Scientist: How does an antibody grip a helical surface that mixes charges with aromatic side chains? Our target is a UBA domain-containing protein from Pseudomonas.

Target: MMIKEFRNKDQTFYNVTVEQLLEMGFSKAEVDTALQVEQAADIAFNRRLAYRTDSDPLYMEWQYDQTEAKEKAWRAKVAEIKARYPLPGE

Starting Fv, numbered sequentially along each chain: VH: QVQLQQSGSELVRPGASVKLSCKASGYTFTSYFLHWVKQRPGQGLEWIGTILPKNGKTYYDEKFKNKATLTVDTSSSTAFMQLSSLTSEDSAVYFCTRLFMRRSGEIPESYWGQGTLVTVSA VL: QAVVTQESALTTSPGETVTLTCRSSTGADIEDYYVNWVQEKPDHFFTGLIGDATYRAPGVPARFSGSLIGHKAALTITGAQTEDESVYFCALNYDIPWVFGGGTKLTVL

Predicted structure:
């Protein structure tokens, strides 16, 4: 398991494993918190990619055609994407 | 390659109207939203409104919906903003801009016109 | 309506790394917004630096980078130069309305 950025008060570590951080003496609670931040960032990235590929074309079709059916299609796709990639606290 | 060329500065009297222009080149004018933004000295940027040239659909910030009117002439690839009932609070620099939004497979770039100064004075 | 908050001013020195931030006051996740960073140079000269939160526009120096983490967008200048002294705005869009931050005046001494 890789963490792209782990920061404490004194230092920042890049591209470290959970095992490496535990060997350095960081607590499991600190490492688990950092892992949750990384996982949330990955979810957000995939959600944004899905907007760009799946829902944004439907938005533009709606804006060109101005029909209720196209609006509903876009809104349904956005809701599906949010359900597929839920952010923490949703 | 993408350019937004705005009309020259305007000096106008209170109560008058002015029509600003923004000529686009280097991209398919009808396919992209075009936005208008106001900047007063020492104050940030305010979104005025947005137009989609393909169908003429307009959107306005509530503050500007009785002040600004957005139109396009697709044959000349030119967007227009008319400001009515001018007051000193309308003295500002006005920009047209194509900010990046909602385009799969495109480079997410933003393009700005050079701005048009409007001065409202008695 | 959403309010976008930026630092009003930051001071750095040539060669230093500085990070400007942008966040929505409504508590909405900025991850759902299209985020653009624009630079205002003297005489109201605006150029797009970063589109869609992280994409550096062609011709923009490699020292500029954009990121999204922790419910905020960031513009980082790695190795600031004196010509980077400018005002930097973030612009956020979820649907049609655009919301601009108040701008950050960056001073490079």
């Amino acid at each position: 398991m890789m963490i792209k950025e782990f920061r404490n008060k004194d230092q920042t570590f890049y591209n470290v494993t959970v095992e490496q951080l535990l060997e350095m003496g960081f607590s499991k609670a600190e490492v688990d918190t950092a892992l949750q931040v990384e996982q949330a960032a990955d979810i957000a990235f995939n959600r944004r990619l899905a907007y760009r590929t799946d829902s944004d074309p439907l938005y533009m079709e709606w804006q060109y055609d101005q029909t209720e059916a196209k609006e509903k299609a876009w809104r349904a796709k956005v809701a599906e994407i949010k359900a597929r990639y839920p952010l923490p606290g949703e | 390659q993408v350019q937004l060329q705005q009309s020259g500065s305007e000096l106008v009297r209170p109560g008058a109207s002015v029509k600003l222009s923004c000529k686009a080149s280097g991209y398919t004018f009808t396919s992209y939203f075009l936005h208008w933004v106001k900047q007063r000295p020492g104050q940030g940027l305010e979104w005025i409104g947005t137009i989609l040239p393909k169908n003429g659909k307009t959107y306005y910030d509530e503050k500007f919906k009785n002040k600004a009117t957005l139109t396009v002439d697709t044959s000349s690839s030119t967007a227009f903003m008319q400001l009515s009932s001018l007051t000193s609070e309308d003295s500002a620099v006005y920009f047209c801009t194509r900010l990046f939004m909602r385009r799969s497979g495109e480079i997410p770039e933003s393009y700005w016109g050079q701005g048009t100064l409007v001065t409202v004075s008695a | 309506q959403a309010v976008v908050t930026q630092e009003s001013a930051l001071t750095t020195s040539p060669g230093e790394t500085v990070t400007l931030t942008c966040r929505s006051s409504t508590g909405a996740d900025i991850e759902d917004y299209y985020v653009n960073w624009v630079q205002e140079k003297p005489d109201h000269f605006f150029t797009g630096l970063i589109g869609d939160a992280t994409y550096r526009a062609p011709g923009v120096p490699a020292r500029f980078s954009g990121s999204l983490i922790g419910h905020k967008a960031a513009l980082t200048i790695t190795g600031a130069q004196t010509e980077d002294e400018s005002v930097y705005f973030c612009a956020l869009n979820y649907d049609i309305p655009w919301v601009f931050g108040g701008g950050t005046k960056l001073t490079v001494l």

Colleague: It has to pair those charges while covering the rings. Every structure and binding verdict here comes from computation, not measurement.

Scientist: Round one is VH L52D/R102K with VL D32Y. L52 in CDR-H2 rests on target Q63 and Y64. R102 in CDR-H3 pairs with target D56 and touches Y59, while D32 in CDR-L1 engages target R47 and Y51. Is this likely to strengthen binding?

Colleague: No, it probably weakens it, and no reliable pose emerges. Putting charge against a ring and losing the R47 salt bridge could both cost.

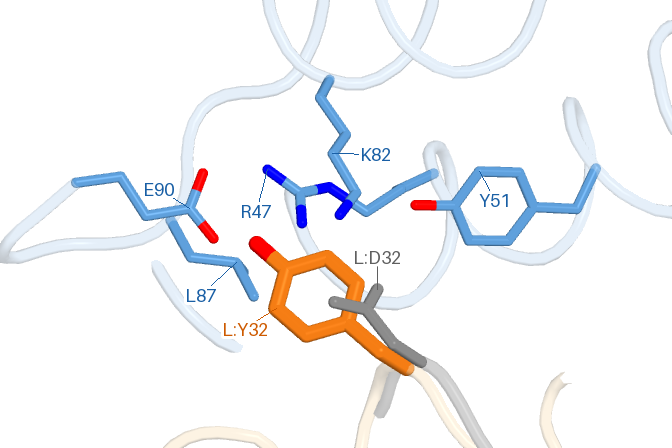
VL D32Y overlaid near target R47 and Y51, with the old side chain gray, the new orange and the target blue. Dashes in these pictures mark polar contacts in a single prediction; the description keeps to bonds found in a majority of the models.

Scientist: Next is VH N55R/R102G with VL E31Y. N55 in CDR-H2 hydrogen-bonds to the target's Q63 and Y64 backbone. E31 in CDR-L1 touches target A44, with a backbone bond to R48. Would you expect better engagement?

Colleague: No, predicted engagement seems unaffected, so nothing carries forward. VH R55 keeps a bond to target Y64, VH G102 only grazes D56, and VL Y31 covers A44 and L87. New packing may offset the lost salt bridge.

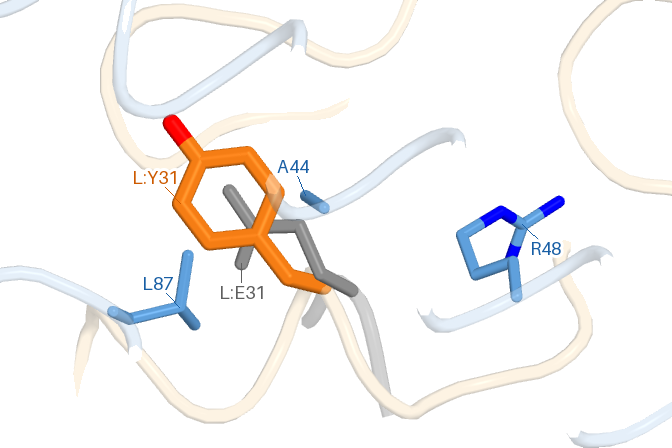
VL E31Y beside target A44, R48 and L87.

Scientist: Take VH K57E with VL E31P/Y34M. K57 in CDR-H2 leans on target Q66, and Y34 in CDR-L1 hydrogen-bonds to target D56. How does this compare with the running best?

Colleague: It is predicted to bind far more weakly, with no dependable placement. Methionine cannot replace the hydroxyl, and proline may distort the loop.

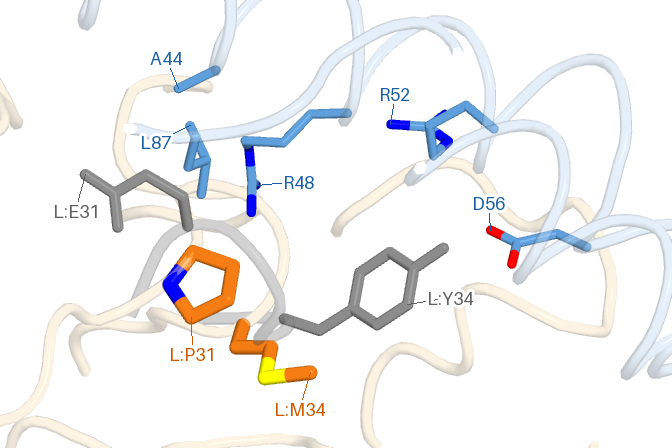
VL E31P/Y34M overlaid near target A44, R48 and D56.

Scientist: Evaluate VH F33N with VL I96Q. F33 in CDR-H1 sits against target M60 and Q63, and I96 in CDR-L3 against target Y59.

Colleague: Predicted affinity falls sharply and the pose is uncertain. Both swaps make a greasy contact polar, which probably suits this patch poorly.

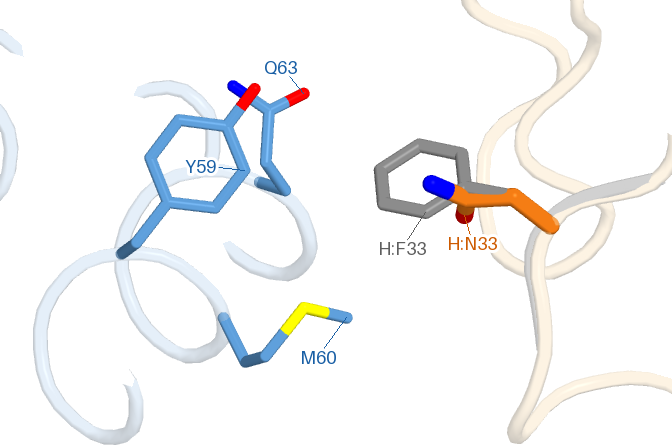
VH F33N overlaid near target Y59, M60 and Q63.

Scientist: Tell me what VL E31T/Y34S does to affinity, changing the contacts with target A44 and D56 again.

Colleague: It lowers it greatly in the prediction, leaving no clear pose. Serine has a hydroxyl but probably lacks the reach for D56.

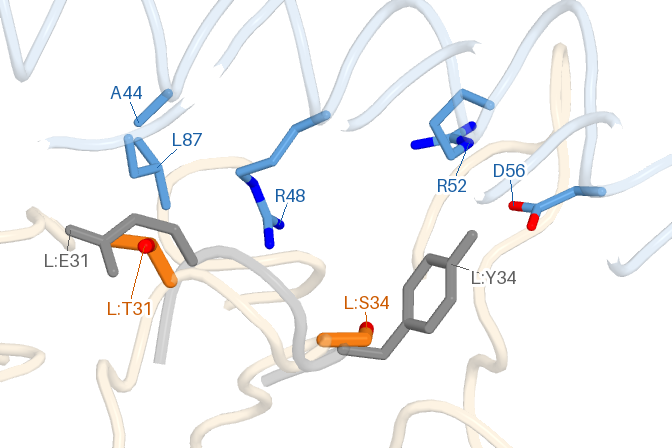
VL E31T/Y34S overlaid near target A44, R48 and D56.

Scientist: Is VH F33Y with VL E31Y likely to strengthen binding? The old residues meet target M60 and A44, respectively.

Colleague: No, it probably weakens it greatly, and the placement is unreliable. E31Y appeared in a neutral variant, so I suspect the hydroxyl added at VH 33.

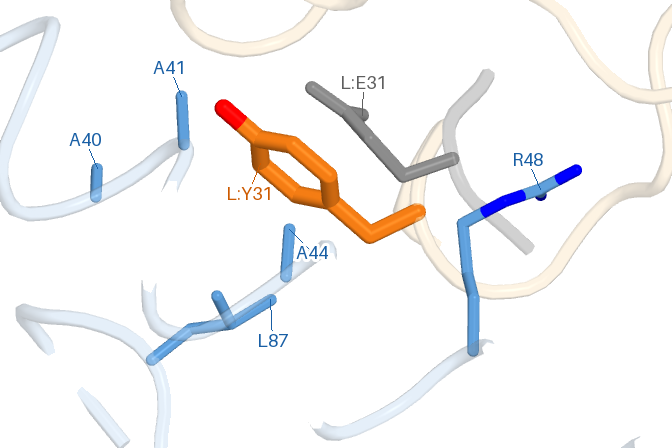
VL E31Y near target A41, A44 and L87.

Scientist: Would you expect VH K57Q with VL Y34E/D52Q to help? Besides the contacts with target Q66 and D56, this alters D52 in CDR-L2, which pairs with target R48 and R52.

Colleague: No, it should hinder engagement badly, and no pose is convincing. Glutamate may repel D56, while glutamine cannot balance the arginines' charge.

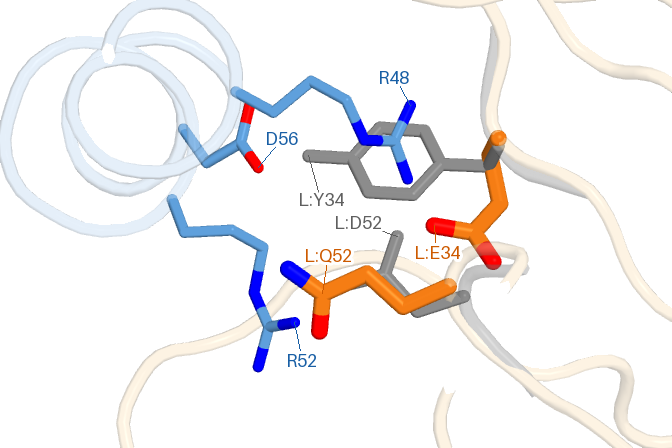
VL Y34E/D52Q overlaid near target R48, R52 and D56.

Scientist: Describe VH L52Y/K57R with VL D52G. The VH pair touches the target's Q63 to Q66 stretch, and the aspartate holds those arginines.

Colleague: Modelled binding is much weaker, without a trustworthy pose. Losing the acid is again plausible, though the bulkier VH residues could also interfere.

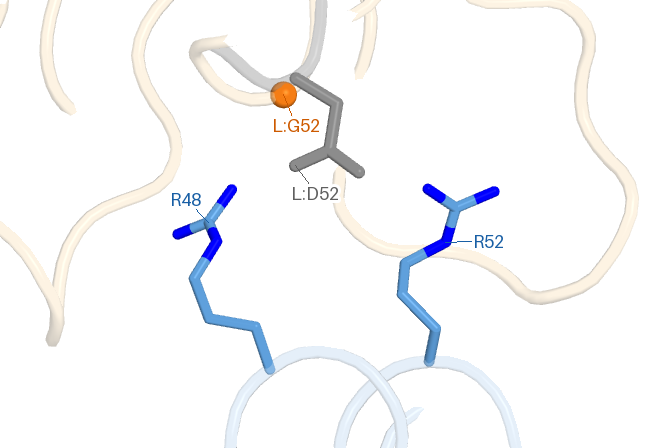
VL D52G overlaid near target R48 and R52.

Scientist: Evaluate VH S31P/F100H/R103P. The backbone of S31 in CDR-H1 bonds to target Y64. In CDR-H3, F100 grazes target R52, and R103 brushes D56, M60 and Y64.

Colleague: Computed affinity drops steeply, with no settled pose. Such light contacts hardly explain it, but the prolines may reshape the loops.

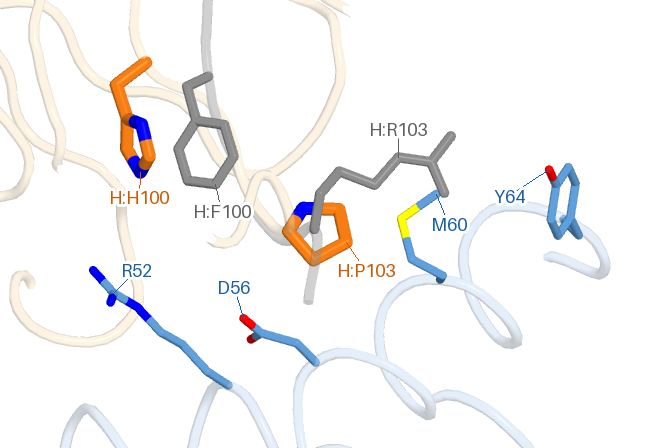
VH F100H/R103P near target R52, D56, M60 and Y64.

Scientist: What does VH F33Y/R102V do, replacing the ring on target M60 and the partner of target D56?

Colleague: It lowers predicted affinity greatly and leaves the pose unresolved. Since a variant lacking R102 held level, suspicion returns to F33Y, though valine may contribute.

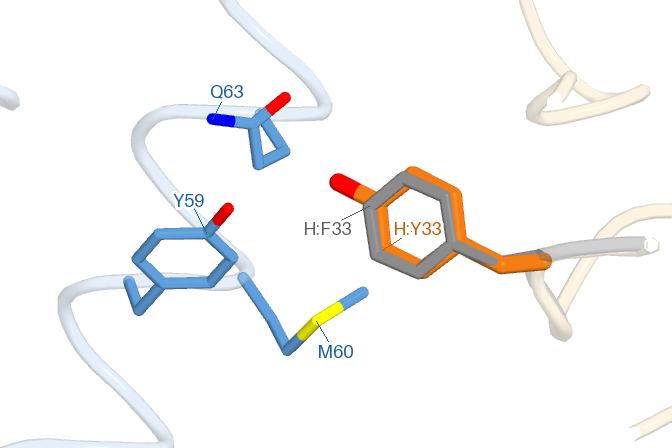
VH F33Y overlaid near target Y59, M60 and Q63.

Scientist: Is VH S31E/R102T with VL Y34F likely to strengthen binding? S31 bonds to target Y64, and the others to target D56.

Colleague: No, probably a large loss, with no secure placement. Phenylalanine keeps the ring but lacks the hydroxyl, so D56 may be left unpartnered.

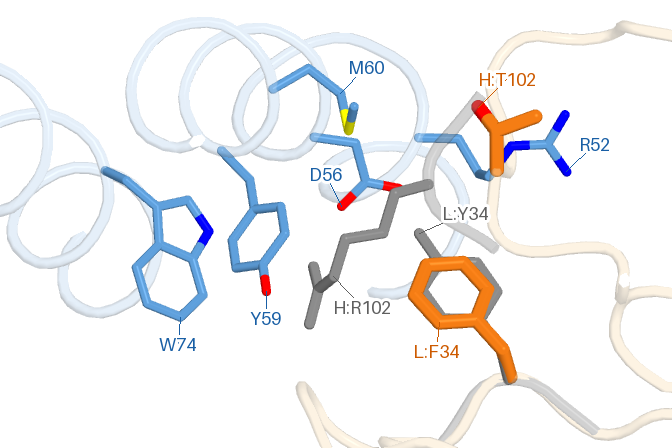
VH R102T and VL Y34F overlaid near target R52, D56 and Y59.

Scientist: Would you expect VH R103W with VL D29S/Y34V to help? D29 in CDR-L1 lies near the like charge of target E90, R103 skims target M60, and Y34 bonds to D56.

Colleague: No, engagement should suffer heavily, and the pose is doubtful. Any relief from repulsion may be outweighed by losing the tyrosine or crowding in tryptophan.

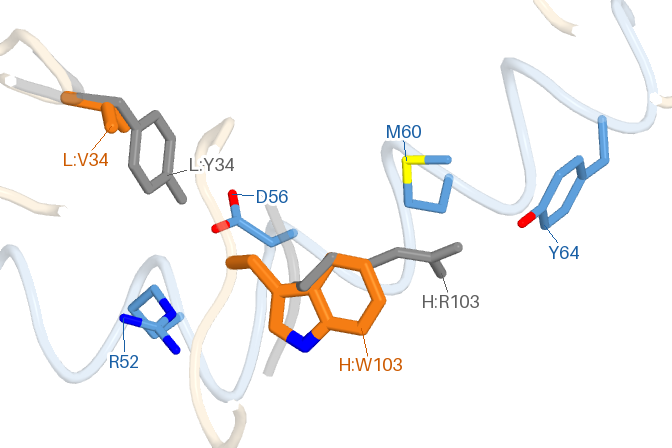
VH R103W and VL Y34V overlaid near target D56, M60 and Y64.

Scientist: How does VH R102W with VL E31Y/D95W compare? D95 in CDR-L3 hydrogen-bonds to target Y59, which R102 also touches, and E31 meets target A44.

Colleague: It is expected to bind more weakly than the running best, with no firm pose. The tryptophans may crowd Y59 while removing polar bonds.

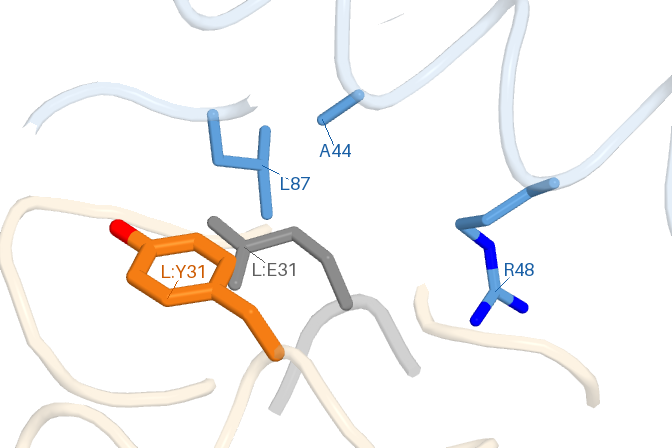
VL E31Y overlaid near target A44, R48 and L87.

Scientist: Evaluate VL E31Y/N93H. E31 touches target A44 and R48, while N93 in CDR-L3 has no consistent contact.

Colleague: Predicted affinity increases greatly, and this becomes the running best. VL Y31 covers target A44 and L87, while H93 grazes Y59. VL I69 now meets target V37, and VL D95 meets W74. A ring probably suits that nonpolar patch better than an acid, but histidine may also shape CDR-L3, so neither swap gets sole credit.

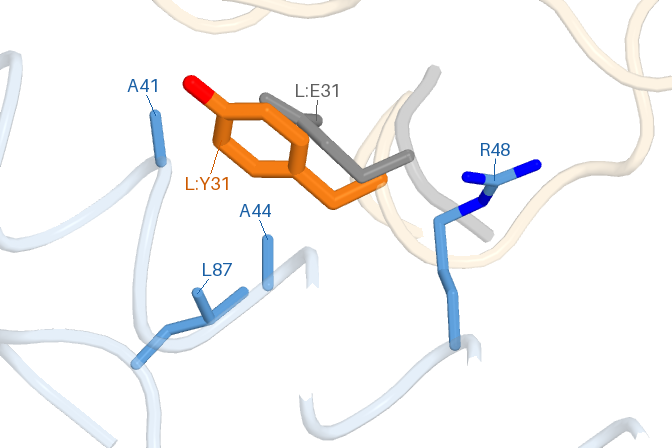
VL E31Y beside target A41, A44, R48 and L87.

Scientist: From there, what does VH R103I with VL D95F do? R103 skims target M60 and Y64, and D95 now touches target W74 and pairs with R75.

Colleague: It lowers computed affinity sharply. I103 contacts target D56 and M60, and F95 contacts Y59 and W74, but the R75 salt bridge goes. VH R102 moves toward the like charge of target R48, and VL D52 loses target R52. The added packing apparently cannot repay the disrupted charge pairs.

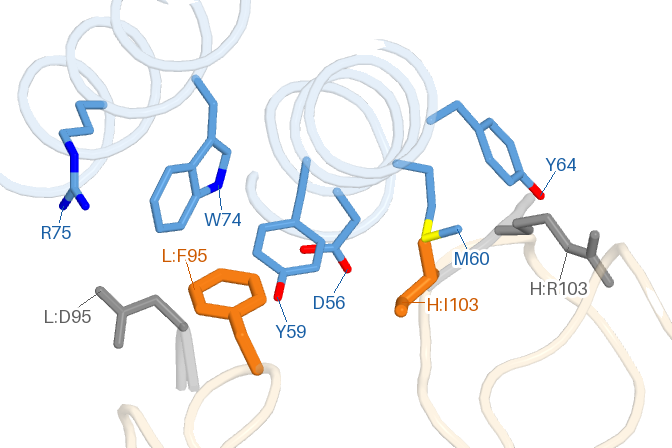
VL D95F and VH R103I near target M60, W74 and R75.

Scientist: Is VH N55R with VL D29S/D32E likely to strengthen binding? N55 bonds to the target's Q63 and Y64 backbone. D29 now touches target L87, and D32 engages R47, K82 and Y51.

Colleague: Yes, likely, making it the running best. The pose shifts: VH R55 bonds to the target's D65 backbone and touches T67, and VH F33 leaves M60 for W62 and Q66. VL S29 has no steady contact. VL E32 loses K82 but keeps R47 and Y51 and adds A44, though it remains near E90. The longer side chains may favor this seating, but their shares cannot be separated.

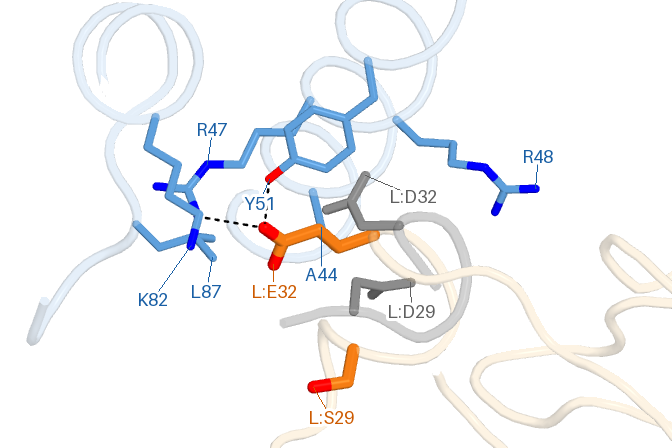
VL D29S/D32E near target A44, R47 and Y51, with the old binder laid onto the new pose.

Scientist: Which design is best overall?

Colleague: That one, carrying VH N55R and VL D29S/E31Y/D32E/N93H. It is predicted to bind far better than the start, with a confidently modelled interface.

Final Fv: VH: QVQLQQSGSELVRPGASVKLSCKASGYTFTSYFLHWVKQRPGQGLEWIGTILPKRGKTYYDEKFKNKATLTVDTSSSTAFMQLSSLTSEDSAVYFCTRLFMRRSGEIPESYWGQGTLVTVSA VL: QAVVTQESALTTSPGETVTLTCRSSTGASIYEYYVNWVQEKPDHFFTGLIGDATYRAPGVPARFSGSLIGHKAALTITGAQTEDESVYFCALHYDIPWVFGGGTKLTVL

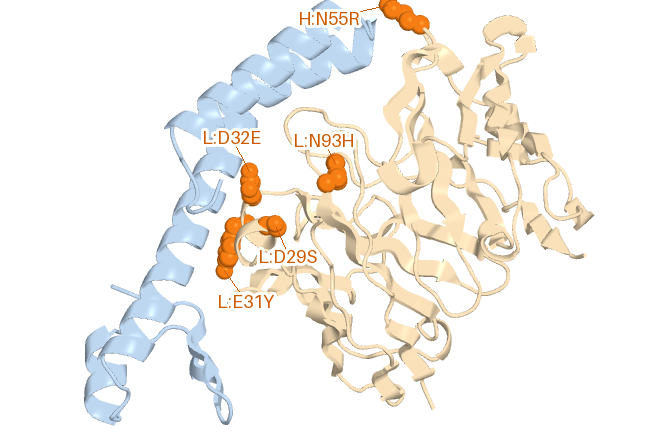
The final complex, target pale blue and binder pale orange, with changed side chains as orange spheres.

Scientist: So what does this target want?

Colleague: The predictions favor acids at VL 32, 52 and 95, facing target R47, R48 with R52, and R75, respectively. Target D56 takes a hydrogen bond from VL Y34 and a salt bridge from VH R102, while target E71 pairs with VH K57.

They also favor rings and greasy side chains: VL Y31 over target A41, A44 and F45, VL Y94 against Y51, W74 and V78, and VH F33, VH L52 and VL I96 around W62. VH R55 reaches the backbone of the target's D65.

They disfavor replacing VL Y34, neutralizing VL D52, making VH 33 more polar, adding loop prolines and putting a ring at VL 95. Those swaps always came with others, so each warning is an inference.